# Designing a nanobody against a DUF2835 domain-containing protein

The target is a DUF2835 domain-containing protein from Gammaproteobacteria.

Target sequence: MNEIIVDLRISSDEYLKLYQGVARVVSVRARDGRRVQFPASILQPWVSREGIRGCFRIRFNDAGKLQDIQRLG

Starting nanobody, numbered sequentially along the chain: QVKLEESGGGSVQAGGSLRLSCAASGHTSSNYEMGWFRQVPGKEREGVARILVVLGNKWYADSVRDRFTISQDNAKNTVYLQMNSLKLEDTAIYYCTLIDYGGVLFVSLITVWGQGTQVTVSS

In silico complex, binder last:
Amino acid sequence: MNEIIVDLRISSDEYLKLYQGVARVVSVRARDGRRVQFPASILQPWVSREGIRGCFRIRFNDAGKLQDIQRLG
Amino acid sequence: QVKLEESGGGSVQAGGSLRLSCAASGHTSSNYEMGWFRQVPGKEREGVARILVVLGNKWYADSVRDRFTISQDNAKNTVYLQMNSLKLEDTAIYYCTLIDYGGVLFVSLITVWGQGTQVTVSS
Repeated sequence: MNEIIVDLRISSDEYLKLYQGVARVVSVRARDGRRVQFPASILQPWVSREGIRGCFRIRFNDAGKLQDIQRLG
Repeated sequence: QVKLEESGGGSVQAGGSLRLSCAASGHTSSNYEMGWFRQVPGKEREGVARILVVLGNKWYADSVRDRFTISQDNAKNTVYLQMNSLKLEDTAIYYCTLIDYGGVLFVSLITVWGQGTQVTVSS
């Protein structure tokens, strides 16, 4: 089981714009320096009027398939 | 090569219900969403509902929230769109989509479109 930790600071306007395209992808650099990309939809539980802010742990298997995501702070 | 097999659709009176189905065939070991876009002739396609198959996260357009429900049957690689309380403005061609995001570290972005299914709501 692999994991990465990302710090996200996405405004409500930016999150809305992610839904304007066919594919809605977040691309960020994780704390360990690796560039990661994942569907914006995994963040839906944490969307607020202020957008998305927090630290998230994303777990994935050796093939890169998502297993879970958890807000850490 | 992923293929989408669409079924469901047809004509119904306003207030009625329909259920769309979309089965994916072909291998994918990646993160993907399935769902529907719809298009009224002469207008742009709009997203209706999507589900991230691996984790079950769902999204709905505001215009269909609380009336439409997307669900999945992982054993059959099939997603369903239950459309309740249908309105005249729901009349459109509904396109099943599969969006393949690749892996978390292995970026690949591929979108597959179905052939479309007519939904007609009459008064």

All structures and binding effects described here are computed predictions, not measurements.

## Round 1

What happens when W59Q replaces a bulky tryptophan in the binder's CDR2 loop with glutamine?

Result: The design ranks far better and becomes the running best. Trp59 rests against target Tyr19. Gln59 keeps that contact and adds hydrogen bonds to target Arg24 and Gln44, while binder Arg50 and Tyr60 gain hydrogen bonds to target Gly21 and Tyr19, respectively. An amide both donates and accepts hydrogen bonds, which probably suits this polar patch.

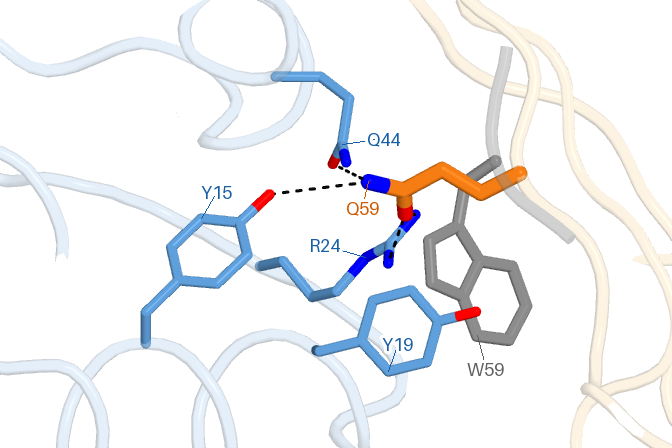
W59Q beside target Tyr19, Arg24 and Gln44, with the old side chain gray, the new one orange and target residues blue. Throughout, dashed lines are the polar contacts of just the one model drawn; only those that persist from model to model count as bonds in the text.

## Round 2

Does it matter if I99V trims a carbon from a side chain in CDR3?

Result: The design ranks about the same, and Ile99 stays. Either residue lies against target Val22 and Ala23, so the extra carbon seems dispensable. Elsewhere, binder Arg50 gains a hydrogen bond to the backbone of target Tyr19, while some packing on target Val36 and Lys65 is lost.

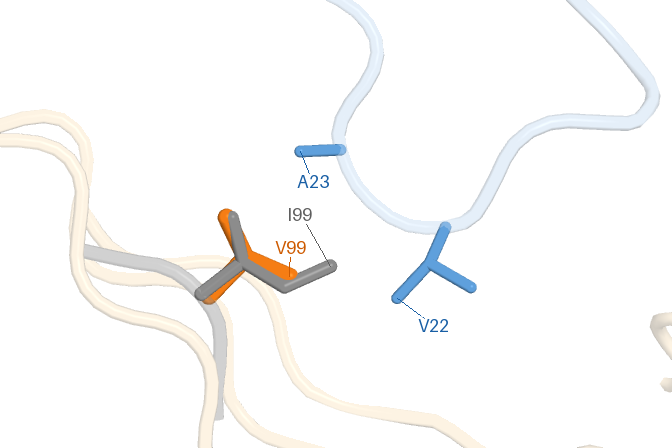
I99V next to target Val22 and Ala23.

## Round 3

How does CDR3 respond to a proline, introduced by V104P?

Result: Predicted affinity falls sharply, and the running best is unchanged. Val104 nestles against target Val36, Phe60 and Leu66 and makes backbone hydrogen bonds with target Gln37 and Gly64. Pro104 only grazes Gly64, and binder Tyr101 loses its hydrogen bond to target Arg24. Proline restricts the backbone and has no amide hydrogen to donate, so it may force this loop out of position.

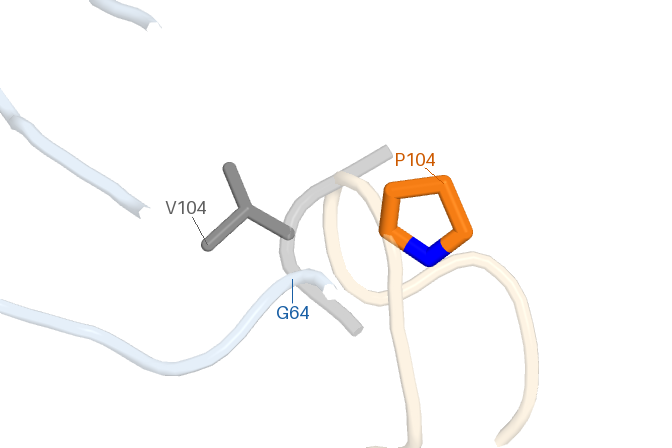
V104P near target Gly64, with the old binder laid onto the new pose.

## Round 4

What if V104P comes with a second CDR3 proline, V107P?

Result: The pair ranks higher, and both mutations enter the running best. Pro104 now has a backbone hydrogen bond with target Gln37 and sits against target Phe60 and Gly64. Pro107 presses on Gln37, which Val107 hardly reaches, although binder Glu33 loses a salt bridge to target Arg24. The second proline rescues the first, perhaps by setting a loop shape that fits. V107P is not tested alone.

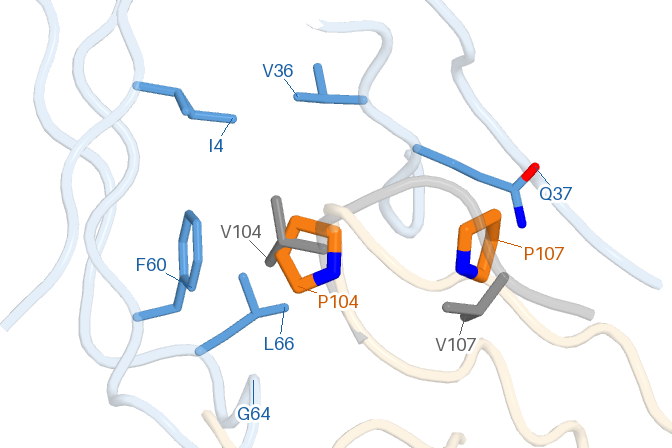
V104P and V107P among target Val36, Gln37, Phe60, Gly64 and Leu66.

## Round 5

What does L55V do by shortening a hydrophobic side chain in CDR2?

Result: The design ranks far lower, so Leu55 stays. Leucine lies against target Leu66 and Gln67, whereas the valine variant cannot be placed reliably on the target. Valine may lack the reach, or its branch close to the backbone may fit poorly.

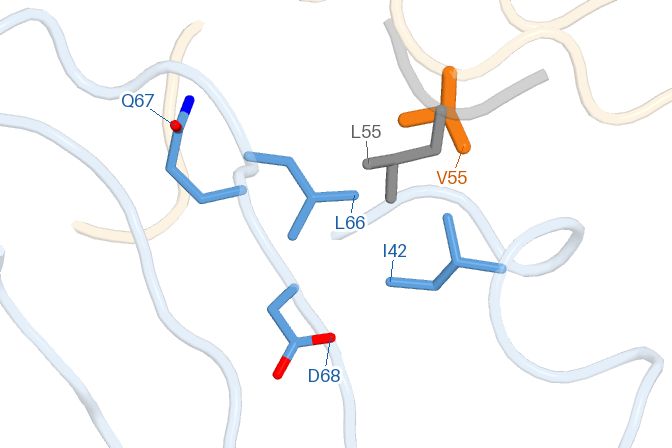
L55V with target Ile42, Leu66, Gln67 and Asp68.

## Round 6

How do E33D in CDR1 and R50Y in CDR2 fare together?

Result: The variant is expected to be a weaker binder, and neither mutation is kept. Asp33 trades the hydrogen bond from Glu33 to target Ser41 for a salt bridge with target Arg24. Tyr50 removes a positive charge near that arginine, hydrogen-bonds to it and touches target Tyr19. However, the bonds from Arg50 to the backbone of target Gly21 and Val22 disappear, and binder Val54 leaves target Leu66. These losses may outweigh the better charge pairing, but neither mutation can be singled out.

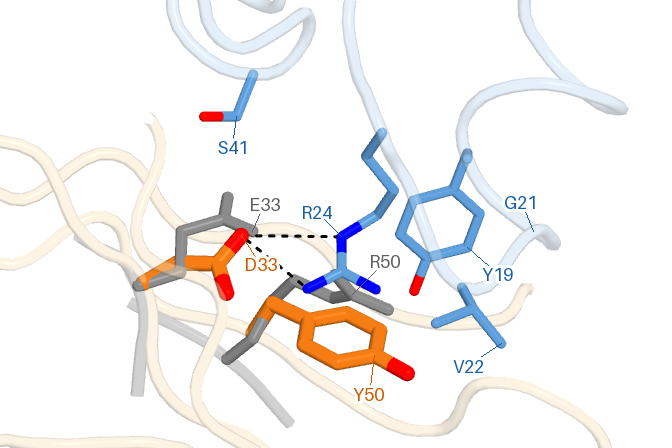
E33D and R50Y near target Tyr19, Gly21, Val22, Arg24 and Ser41.

## Round 7

What follows when Y101E exchanges an aromatic ring in CDR3 for a negative charge?

Result: Predicted affinity falls steeply, and Tyr101 stays. The tyrosine covers target Val25 and Pro39 and hydrogen-bonds to the backbone of target Arg24. With glutamate, no dependable binding arrangement emerges. Burying a carboxylate against these nonpolar residues is probably costly.

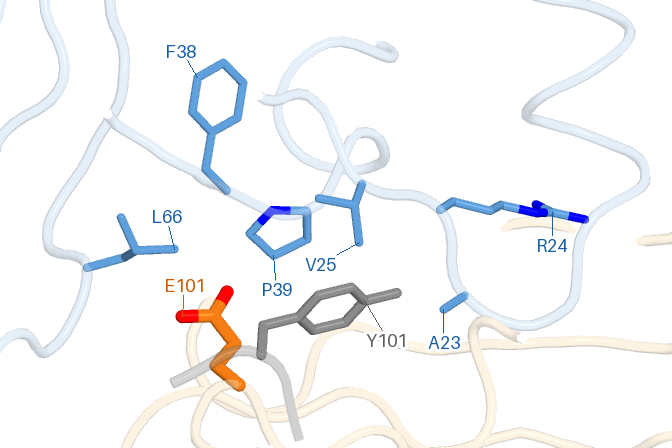
Y101E laid onto the earlier design's pose, near target Arg24, Val25 and Pro39.

## Round 8

What about Y101F, which keeps the ring and removes only its hydroxyl?

Result: The design ranks worse and is set aside. Phe101 still meets target Val25 and Pro39 but cannot hydrogen-bond to the backbone of target Arg24. The penalty is smaller than with glutamate, suggesting that ring and hydroxyl both contribute.

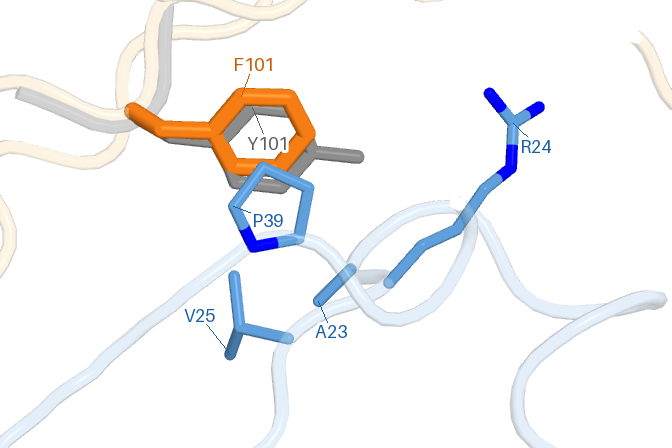
Y101F beside target Ala23, Arg24, Val25 and Pro39.

## Round 9

How does the design fare when P107W puts a large indole ring in CDR3?

Result: It ranks lower, and Pro107 remains. Trp107 keeps proline's contact with target Gln37 and also reaches target Val25, so the contacts alone do not explain the drop. The loop may depend on proline's constraint on the backbone.

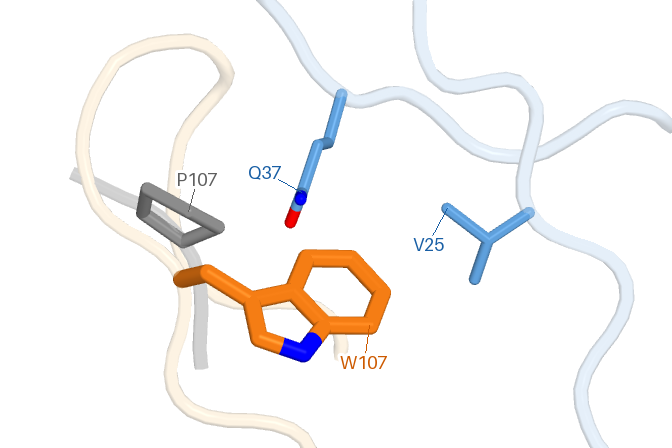
P107W with target Val25 and Gln37.

## Round 10

What does Y101V do by placing a small hydrophobic residue in CDR3?

Result: The variant is expected to be a much weaker binder and is dropped. Val101 still touches target Val25 and Pro39, and both it and binder Ser108 gain backbone hydrogen bonds to target Gln37. Tyrosine's bond to the backbone of target Arg24 is gone, however. The new bonds apparently cannot replace that link and the broad face of the ring.

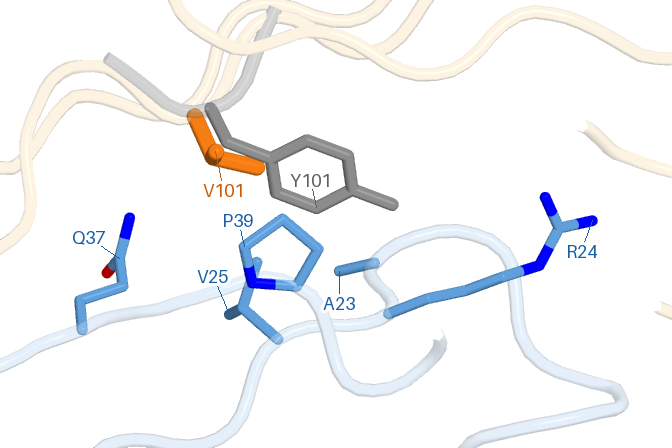
Y101V among target Arg24, Val25, Gln37 and Pro39.

## Round 11

What happens when I99V is combined with P104G, which makes CDR3 more flexible?

Result: Predicted affinity falls, and the running best stands. Val99 preserves the contacts with target Val22 and Ala23. Gly104 gives up proline's packing on target Phe60 and bonds to the backbone of target Gly64 instead of Gln37. Elsewhere, binder Glu33 regains its salt bridge and binder Leu105 adds packing, while binder Asn57 loses touch with target Ser41. Since I99V is neutral on the earlier design, glycine is the likelier cause, perhaps through a looser loop.

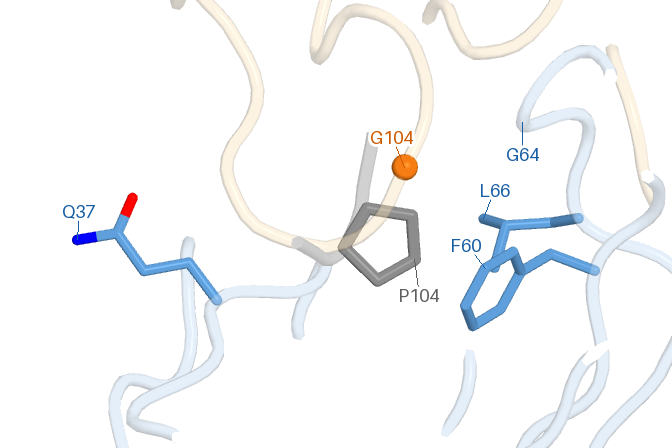
P104G near target Gln37, Phe60, Gly64 and Leu66.

## Round 12

Does L55I, which changes a CDR2 side chain's branching but not its size, make a difference?

Result: The design ranks far worse, and Leu55 is retained. Where leucine settles against target Leu66 and Gln67, isoleucine leaves the whole complex uncertain. Both isoleucine and valine branch at the carbon next to the backbone, so shape probably matters more here than hydrophobicity alone.

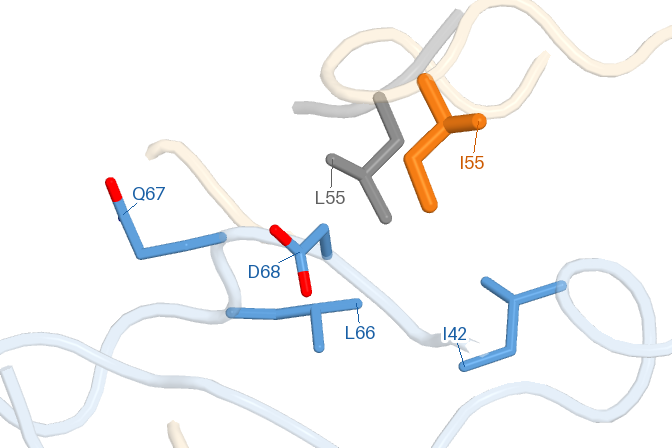
L55I beside target Ile42, Leu66, Gln67 and Asp68.

## Round 13

What is the effect of E33N, a shorter and uncharged side chain in CDR1?

Result: Predicted affinity falls a long way, so Glu33 stays. Glutamate hydrogen-bonds to target Ser41, while the asparagine variant has no trustworthy placement. Aspartate also loses that bond in round 6, hinting that length matters, though charge may count too with target Arg24 nearby.

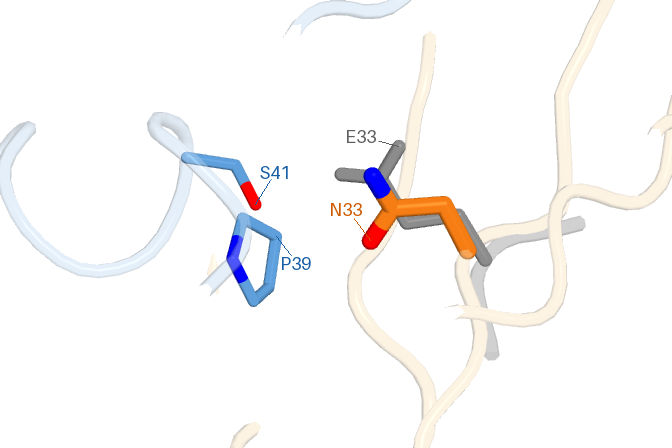
E33N with target Pro39 and Ser41.

## Round 14

How does the binder respond to two arginines, K58R in CDR2 and L105R in CDR3?

Result: It ranks far lower, and both mutations are discarded. Lys58 only brushes target Gln44, whereas Leu105 leans on target Arg34 and Phe60. The variant cannot be positioned with confidence. Replacing a hydrophobic contact with a positive charge beside Arg34 is a plausible cause, but the mutations are not tested separately.

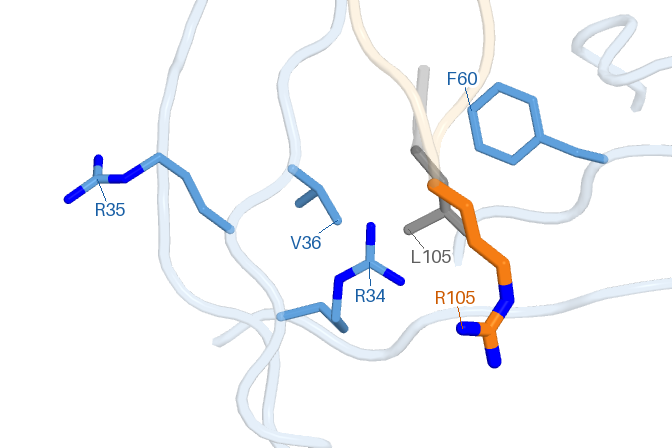
L105R near target Arg34, Arg35, Val36 and Phe60.

## Round 15

What comes of N31K, which swaps a short amide in CDR1 for a long, positive side chain?

Result: A far weaker binder is expected, and Asn31 stays. Asparagine hydrogen-bonds to the backbone of target Gly64 and Leu66, while the lysine variant finds no convincing fit. Lysine probably cannot reproduce that close geometry, and target Lys65 may repel it.

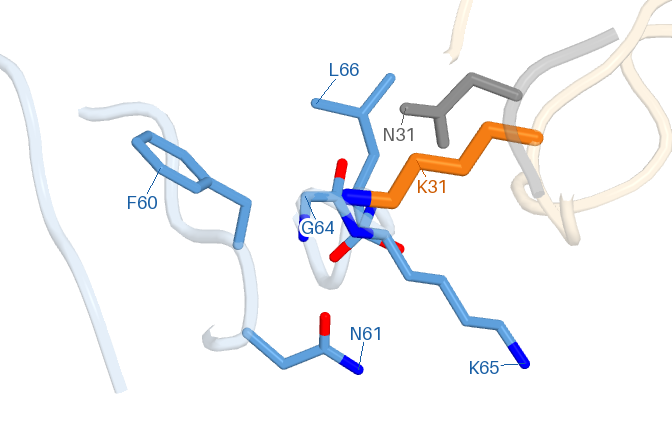
N31K laid onto the earlier design's pose, beside target Gly64, Lys65 and Leu66.

## Round 16

What if P107Y gives CDR3 an aromatic ring tipped with a hydroxyl?

Result: The design ranks worse, leaving Pro107 in place. Tyr107 keeps the contact with target Gln37, lies along target Arg35 and hydrogen-bonds to its backbone. Binder Gln59, meanwhile, loses a hydrogen bond to target Tyr15. As with tryptophan, extra contact does not seem to repay the loss of proline's rigidity.

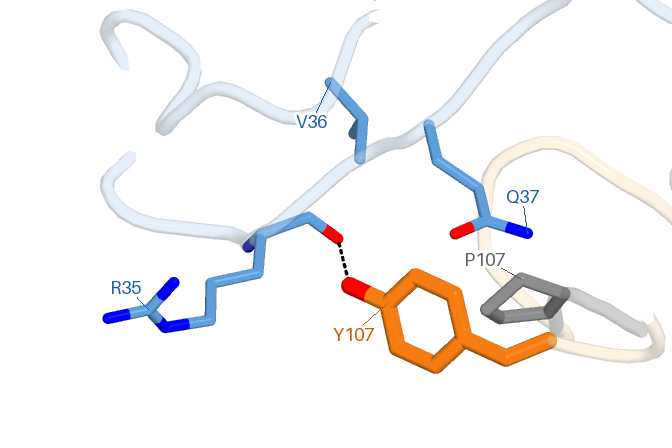
P107Y with target Arg35, Val36 and Gln37.

## Round 17

How does L109V, a smaller hydrophobic residue late in CDR3, affect the design?

Result: Predicted affinity rises, and Val109 joins the running best. Leu109 touches target Ala23 and Val25, while valine touches only Val25. The bond between binder Gln59 and target Tyr15 also goes. These losses do not explain the gain, though a compact valine may let the loop settle with less strain.

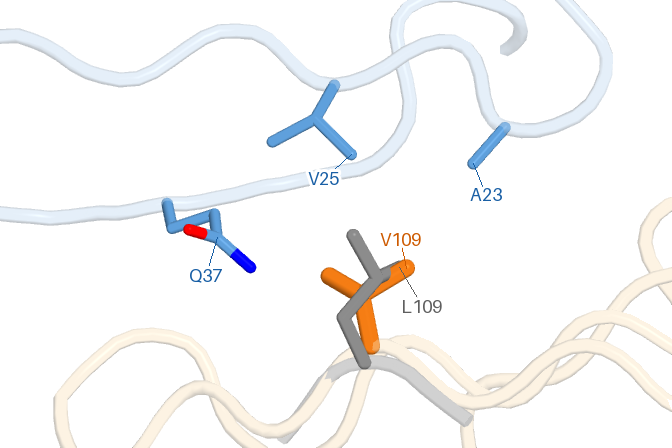
L109V beside target Ala23, Val25 and Gln37.

## Round 18

What happens when V109F puts an aromatic ring at that same position?

Result: The design ranks far lower, so Val109 stays. Phe109 meets target Ala23 instead of Val25, and binder Tyr101 loses its hydrogen bond to the backbone of target Arg24. Because Val109 and Tyr101 both rest on Val25, the larger ring may crowd the tyrosine.

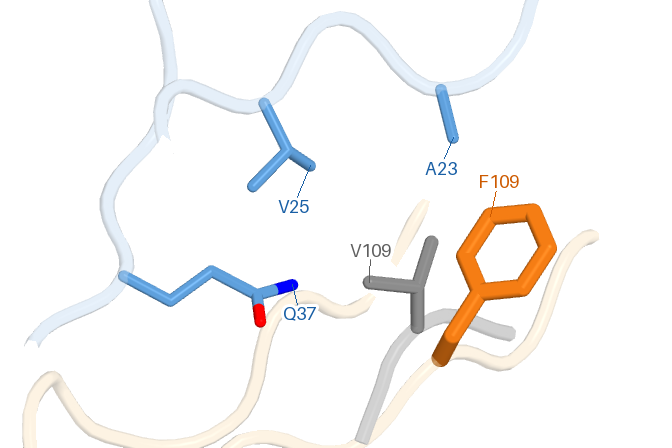
V109F near target Ala23, Val25 and Gln37.

## Round 19

What does Y101W do by enlarging an aromatic side chain in CDR3?

Result: Predicted affinity falls sharply, and Tyr101 is kept. Trp101 still touches target Pro39 but shifts toward target Phe38 and Leu66, abandoning Val25 and the Arg24 backbone. Binder Asn31, Arg50 and Leu55 lose contacts with target Leu66, Val22 and Gln67, respectively, although new contacts form elsewhere. The indole seems too large for tyrosine's site.

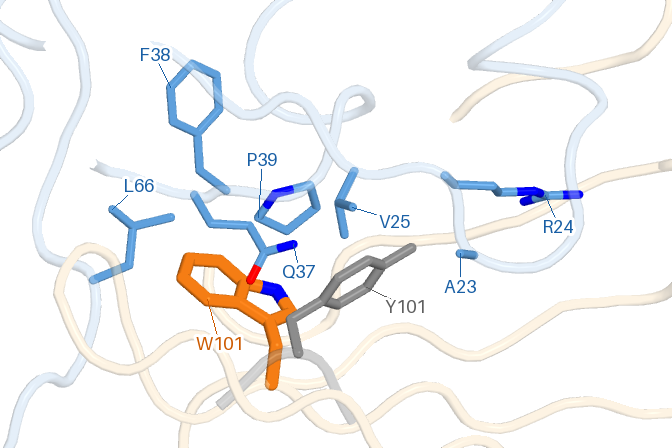
Y101W among target Arg24, Val25, Phe38, Pro39 and Leu66.

## The final design

The best design overall carries W59Q, V104P, V107P and L109V. It ranks far better than the start, and its interface is predicted with confidence.

Final sequence: QVKLEESGGGSVQAGGSLRLSCAASGHTSSNYEMGWFRQVPGKEREGVARILVVLGNKQYADSVRDRFTISQDNAKNTVYLQMNSLKLEDTAIYYCTLIDYGGPLFPSVITVWGQGTQVTVSS

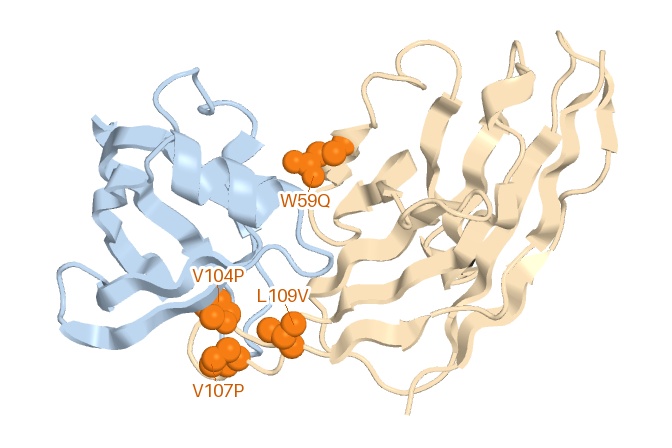
The final complex, with the target pale blue, the binder pale orange and side chains that differ from the start as orange spheres.

## What this target wants from a binder

In CDR1 and CDR2, the predictions favor well-matched polar side chains: Asn31 for the backbone of target Gly64 and Leu66, Glu33 for target Ser41, and Gln59 for target Arg24 and Gln44. They also favor Leu55 against target Leu66 and Gln67, where even valine and isoleucine rank far worse.

In CDR3, they favor Tyr101, whose ring covers target Val25 and Pro39 while its hydroxyl reaches the Arg24 backbone. Pro104 and Pro107 fit together along target Gln37, Phe60 and Gly64, with hydrophobic Leu105 also on Phe60. A compact Val109 suits target Val25.

The predictions argue against Pro104 without Pro107, aromatic residues at binder positions 107 and 109, and every tested replacement for Tyr101. They also disfavor a shorter side chain at binder position 33, lysine at 31 and probably arginine at 105. On this surface, side-chain fit and loop shape appear to matter more than added contact.